The starting design is a 124-residue nanobody whose three CDR loops rest against a patch of strands and loops on its target, dihydrodipicolinate reductase from Pseudomonadota. All structures and binding outcomes described here are predicted by computation, not measured.

The target sequence is: MRYSTGFKTLLFASVLFSFPLMSAAQTNEWITEEDRFINLIDGKKLKRFLIELSVQTDGTITGMGAGTDVTGNWNWQDNYFCRNLSWGNRDLGSDCQKVELKDKKLFFTSDRGLGTTAGFTIQEYLP

The starting nanobody is: QVQLQESGGGLVQAGGSLRLSCTVSGRTDSIPSMGWFRQAAGKGREFVAAMGWRNDSTYHTDSVKGRFTISKDSAKNTMYLQMNSLKPEDTAVYYCAHLRYLDDPEDSDKYVNWGQGTQVTVSS

Computed backbone of the complex, before any changes:
């Protein structure tokens, strides 16, 4: 995936005129701040095939994976979402992940952005 | 010990339909999901579709979405792949398998107990 945001810029001699905006290529927003992350997940469910998670503002994770409970904890470290998870009795381990937002989906890339990516749809908590 | 067996393959003209079956025997209560993969001659295994075994979640790769439908009959311990609007590029050996643990449904390395496969040939 490619990140690009920006405005087209004209030369200095043309600074007196409006600069054309450079069209951004298809990009994800890298979520680097905990407050931004909390605003995205608070009161929401994160869903993908087989998996439904609630990432709670108190640092807990709860949910279901393929009919079995998922539990864990998270905290924000620098620019990364760091979590530990269990699927039933199976320890899924700890990992710090790069978080990106695109089109109402959150993408978590393991190993601080160097690993594999899992995409989740953000859904409102249903009444 | 879980064992899987595919059936329902065959020769069909382009635009036609086939329904594949994957019968599951043995202990199934720990299976998180089942999947269909296919392997054309000289190619690696390609993910086709997956279905939760203990829920109704389904997932299809883009190239078959709208044409193929994965389903199951829990009473018969059988998973199905309904394949409609078949194209010559759908020609392959189709395999079923299941995830050992909750993991990426597209990663064939995470699947176990692969069936023997069933040939689907789509003539133009």

Residues are numbered sequentially along each chain, not by an antibody scheme. Binder residues S33, A50, S57, Y59 and P105 gather around target F49, with S33 and S57 also meeting target L50. Binder P32, Y101 and L102 lie against target W87, and binder R54 hydrogen-bonds to target T68. Each trial modifies the running best, initially this design.

Trial 1 makes two CDR3 replacements, L102M/P105L. Relative to the running best, they are predicted to strongly disfavor complex formation. Binder L102 originally nestles among target L50, I51, G65 and W87, while P105 meets target F49. The variant cannot be placed reliably; a disturbed hydrophobic fit is plausible, but neither replacement can be singled out.

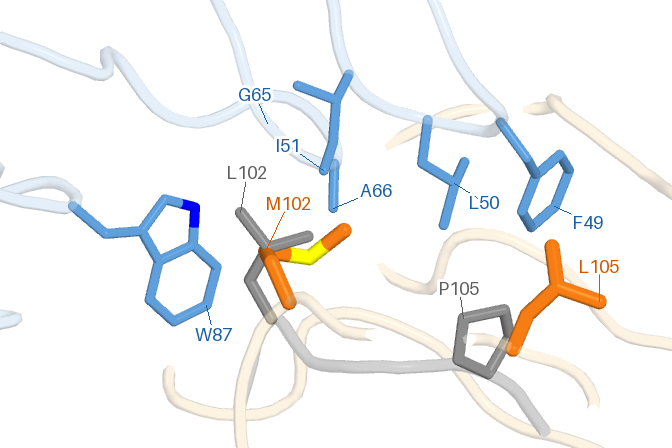
L102M/P105L near target F49, L50, I51 and W87, with old side chains gray, new ones orange and target residues blue. Throughout, dashed lines are the polar contacts of just the one model drawn; the text follows the consensus of the predictions, so the two can differ.

Trial 2 examines Y101F/L102R, and the result is a large loss in predicted binding. Binder Y101, which lies against target W87 and R90, loses its hydroxyl, while position 102 gains a charge. Burying arginine in a nonpolar site may be costly, although no dependable arrangement emerges to test that reading.

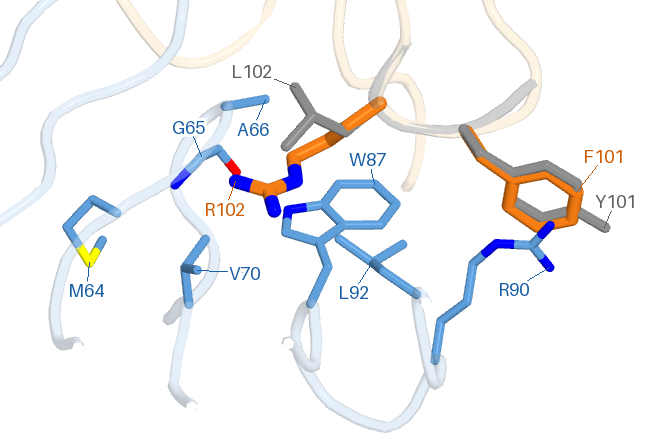
Y101F/L102R laid onto the earlier design's pose, near target G65, A66, W87 and R90.

In trial 3, the binder bearing N55F in CDR2 is expected to stick far worse than the running best. The asparagine only grazes target L50, A66 and G67. The variant's placement is uncertain, but a phenyl ring may be too large for the space beside these loop residues.

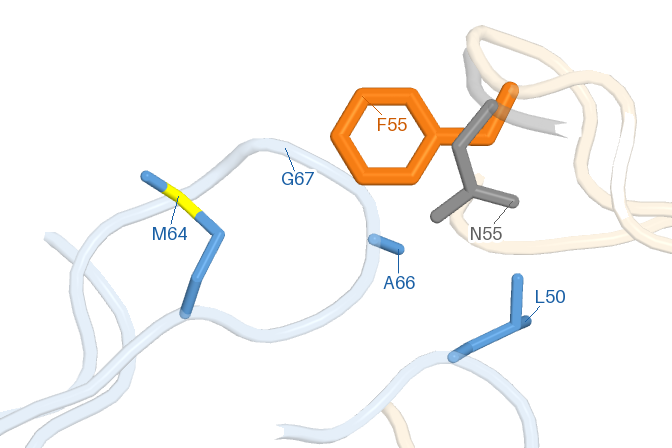
N55F beside target L50, A66 and G67.

Trial 4 sets N55F/S57H against the running best, and the computed outcome is strongly negative for binding. Histidine replaces a small serine lying on target F49 and L50, and no convincing complex forms. Since N55F alone already fares badly, this says little about histidine except that it provides no rescue.

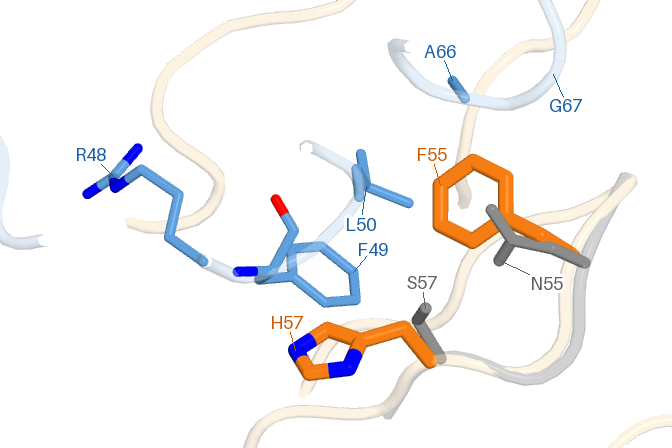
N55F/S57H laid onto the earlier design's pose, near target F49, L50 and A66.

Once N55V is in the sequence, in trial 5, predicted affinity is higher. Valine settles against target A66, which asparagine only brushes, although binder S33 loses its contact with target F49. A compact nonpolar side chain apparently suits the alanine methyl group without the bulk of phenylalanine. N55V is carried forward.

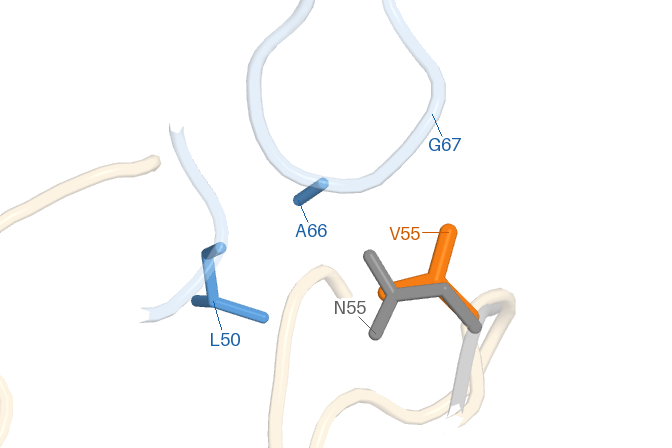
N55V beside target L50, A66 and G67.

In trial 6, the Y101E mutant looks like a large step backward in modelled binding. The tyrosine's packing with target W87 and R90 dwindles to a glancing contact with R90, and the binder shifts position. An opposite charge near the arginine seems a poor substitute for a broad aromatic surface.

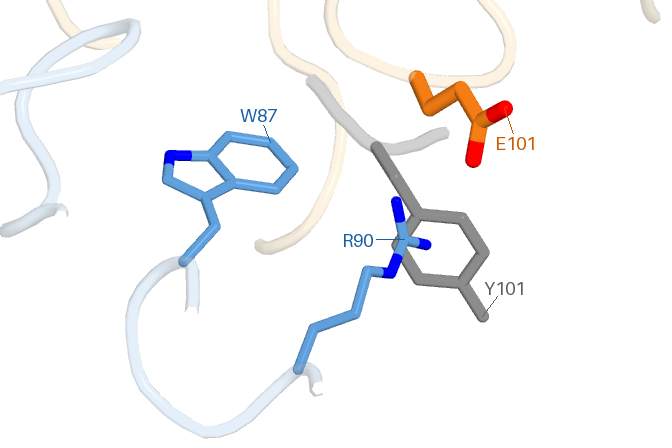
Y101E with target W87 and R90.

Trial 7 introduces Y101A, which is predicted to disfavor complex formation relative to the running best. Alanine scarcely reaches target W87 and R90, again suggesting that the ring supplies useful packing. The loss is smaller than with glutamate, perhaps because alanine brings no charge that must shed water.

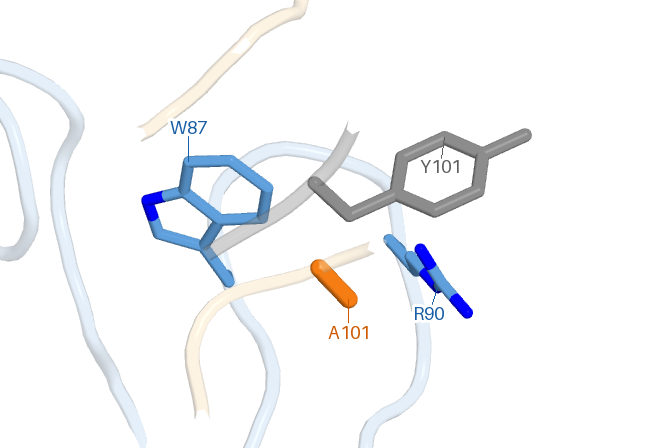
Y101A with target W87 and R90.

Trial 8 examines G52D in CDR2, and computed binding shows a large loss. Binder G52 sits just within reach of target F49 and L50. The variant has no trustworthy placement, but aspartate would plausibly crowd this spot and put a charge beside two hydrophobic residues.

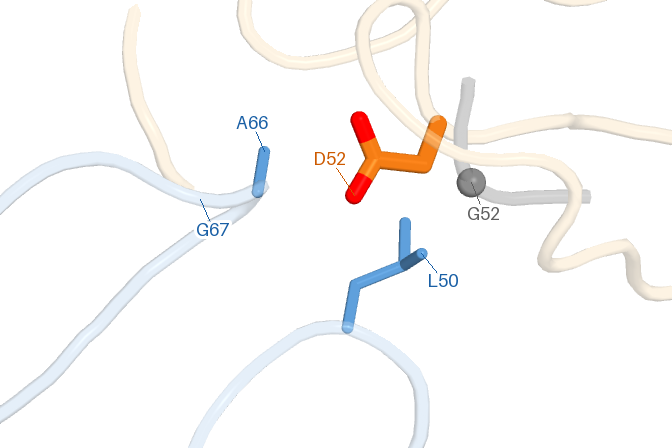
G52D near target L50, A66 and G67.

The binder bearing V55T/S57Y, in trial 9, is predicted to hold the target far less well. Threonine adds a hydroxyl where valine meets target A66, and tyrosine adds bulk where serine meets target F49. Either could be responsible, and the complex is too uncertain to distinguish them.

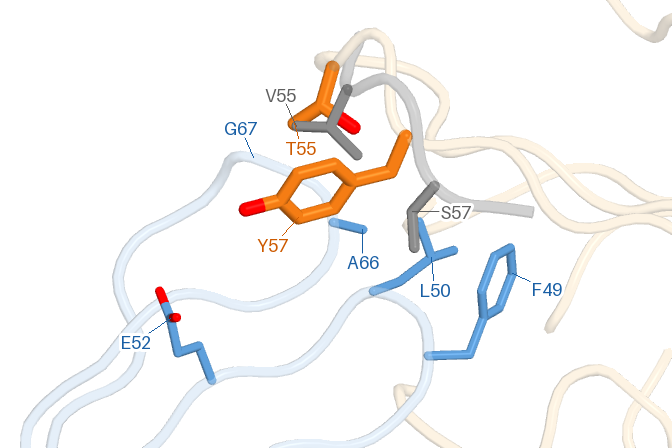
V55T/S57Y near target F49, L50 and A66.

Trial 10 compares P32W/G52F with the running best, with a strongly negative outcome for computed binding. Large rings replace the CDR1 proline on target W87 and the glycine beside target F49 and L50. Overcrowding is a reasonable inference, although the new contacts cannot be established.

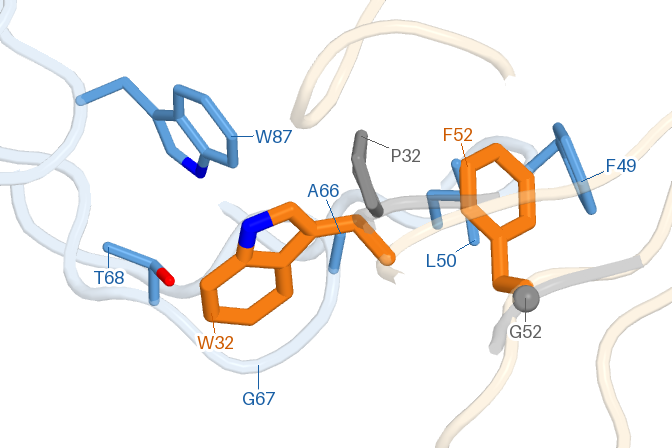
P32W/G52F laid onto the earlier design's pose, near target F49, L50 and W87.

With S57E/S108A in the sequence, in trial 11, affinity is expected to be higher. Where serine touches target F49, glutamate lies along both F49 and L50, forms a salt bridge with target K47 and hydrogen-bonds to the L50 backbone. Target L50 also gains contact with binder V55 and loses it with binder L102. Binder position 108 has no lasting target contact before or after, so E57 is the likelier contributor, though it is not tested alone. Both replacements are carried forward.

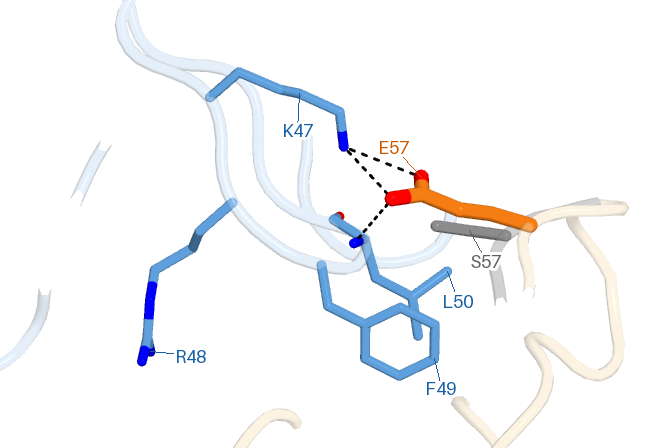
S57E with target K47, R48, F49 and L50.

In trial 12, the G52Y mutant looks like a major setback for predicted binding. Glycine's faint contact with target F49 and L50 gives way to a complex with no well-defined arrangement. As with aspartate, there may simply be too little room.

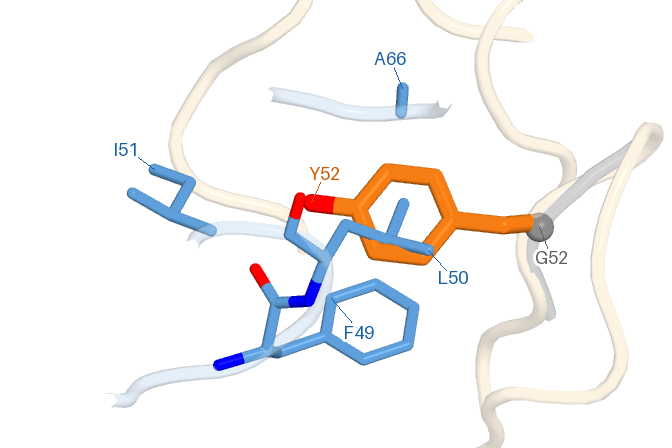
G52Y laid onto the earlier design's pose, near target F49, L50 and I51.

Trial 13 makes P32V, which is predicted to favor complex formation relative to the running best. Like proline, valine rests on target W87. Elsewhere, binder S33 regains target F49 and binder L102 gains target A66, while binder R54 loses hydrogen bonds to target T68 and the A66 backbone, and binder Y101 stops packing against W87. Removing proline may let the loops resettle, but these mixed changes do not clearly explain the gain. P32V is carried forward.

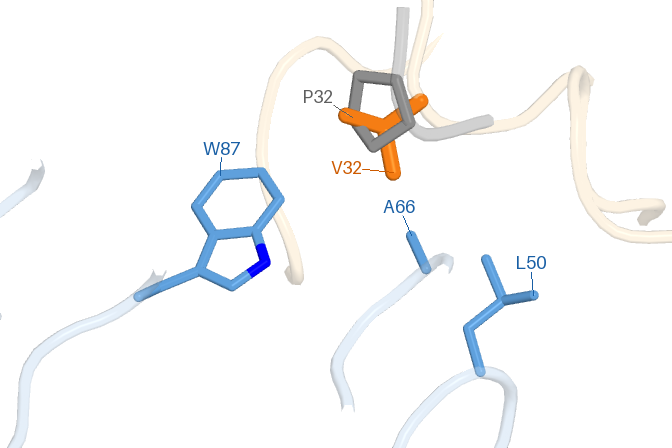
P32V near target L50, A66 and W87.

Trial 14 examines G52S, and the result is a large loss in modelled binding. Serine makes closer contact with target L50 than glycine does, but binder V55 loses that same residue and binder L102 loses target A66. Even a small side chain here seems to disturb the surrounding packing.

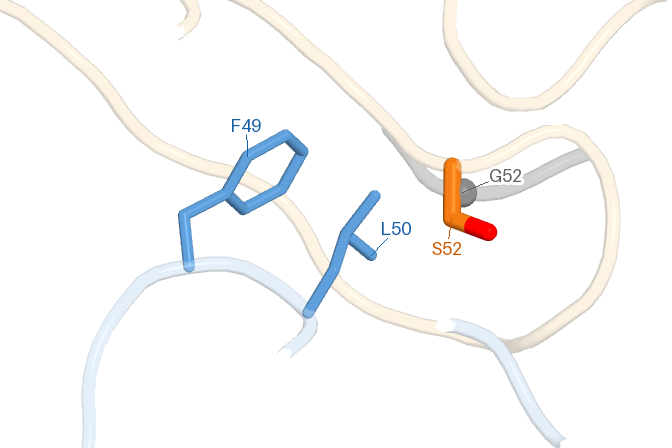
G52S with target F49 and L50.

In trial 15, the binder bearing L102I is expected to stick about as well as the running best. Isoleucine keeps the contacts with target I51, G65 and W87 but not A66, suggesting some tolerance in the shape of this aliphatic side chain. Leucine is retained.

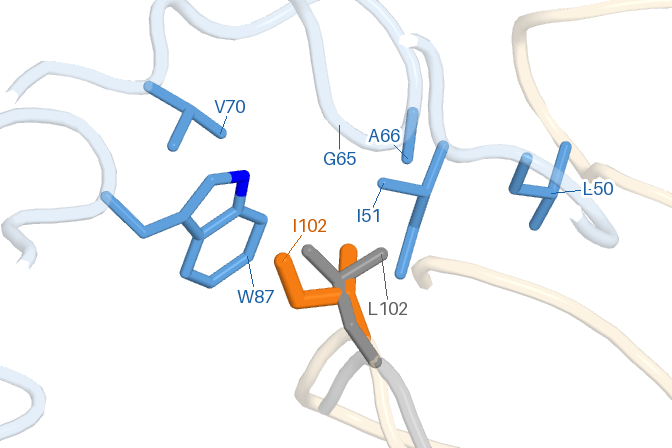
L102I among target I51, G65, A66 and W87.

Trial 16 sets E57L/Y59L against the running best, and the computed outcome is strongly negative for binding. Binder L57 still touches target L50 but gives up the K47 salt bridge, the backbone hydrogen bond and contact with F49. Binder L59 stays on target F49, while binder S33 leaves it. The lost polar interactions probably matter, although removing the tyrosine ring may also contribute.

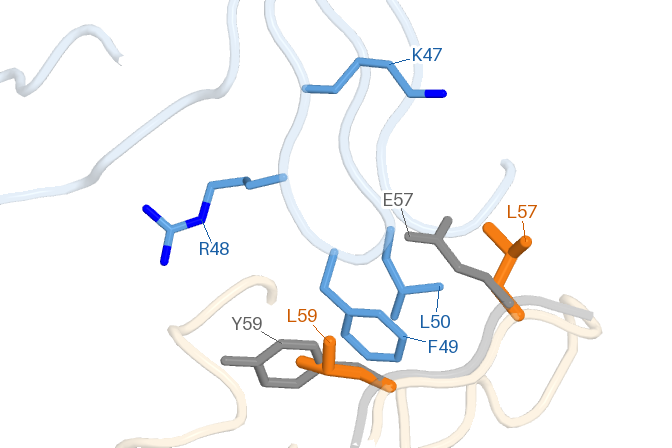
E57L/Y59L with target K47, R48, F49 and L50.

The best design overall carries P32V/N55V/S57E/S108A. It is predicted to bind far better than the starting nanobody, with moderate confidence in the modelled interface.

Its sequence is: QVQLQESGGGLVQAGGSLRLSCTVSGRTDSIVSMGWFRQAAGKGREFVAAMGWRVDETYHTDSVKGRFTISKDSAKNTMYLQMNSLKPEDTAVYYCAHLRYLDDPEDADKYVNWGQGTQVTVSS

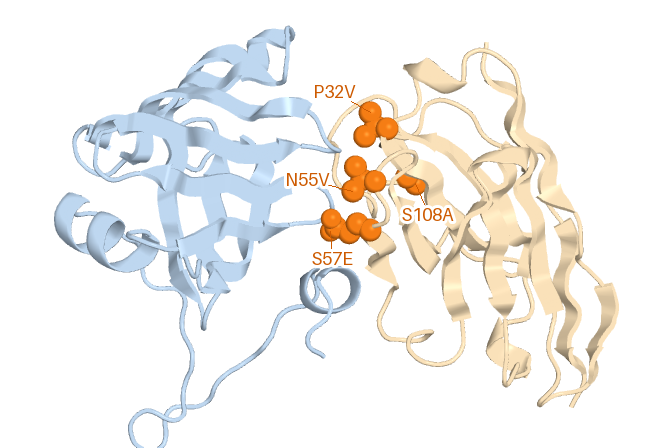
The whole final complex, with the target pale blue, the binder pale orange and side chains that differ from the start as orange spheres.

Taken together, the predictions favor a binder that covers the target's hydrophobic F49, L50 and W87 closely without crowding them. Binder S33, A50, Y59 and P105 surround target F49, and glutamate at binder position 57 adds packing there while engaging target K47 and the L50 backbone. Valine is favored at binder position 55, against target L50 and A66, and at position 32, against target W87. In CDR3, the preference is for tyrosine at 101, which in the final complex both lies against and hydrogen-bonds to target R90, and for leucine or isoleucine at 102. Binder position 52 is best left as glycine, since every variant altering it fares far worse. The predictions also argue against phenylalanine at 55, against alanine or glutamate at 101 and, less certainly because the replacements come in pairs, against a charge at 102 or giving up the carboxylate at 57.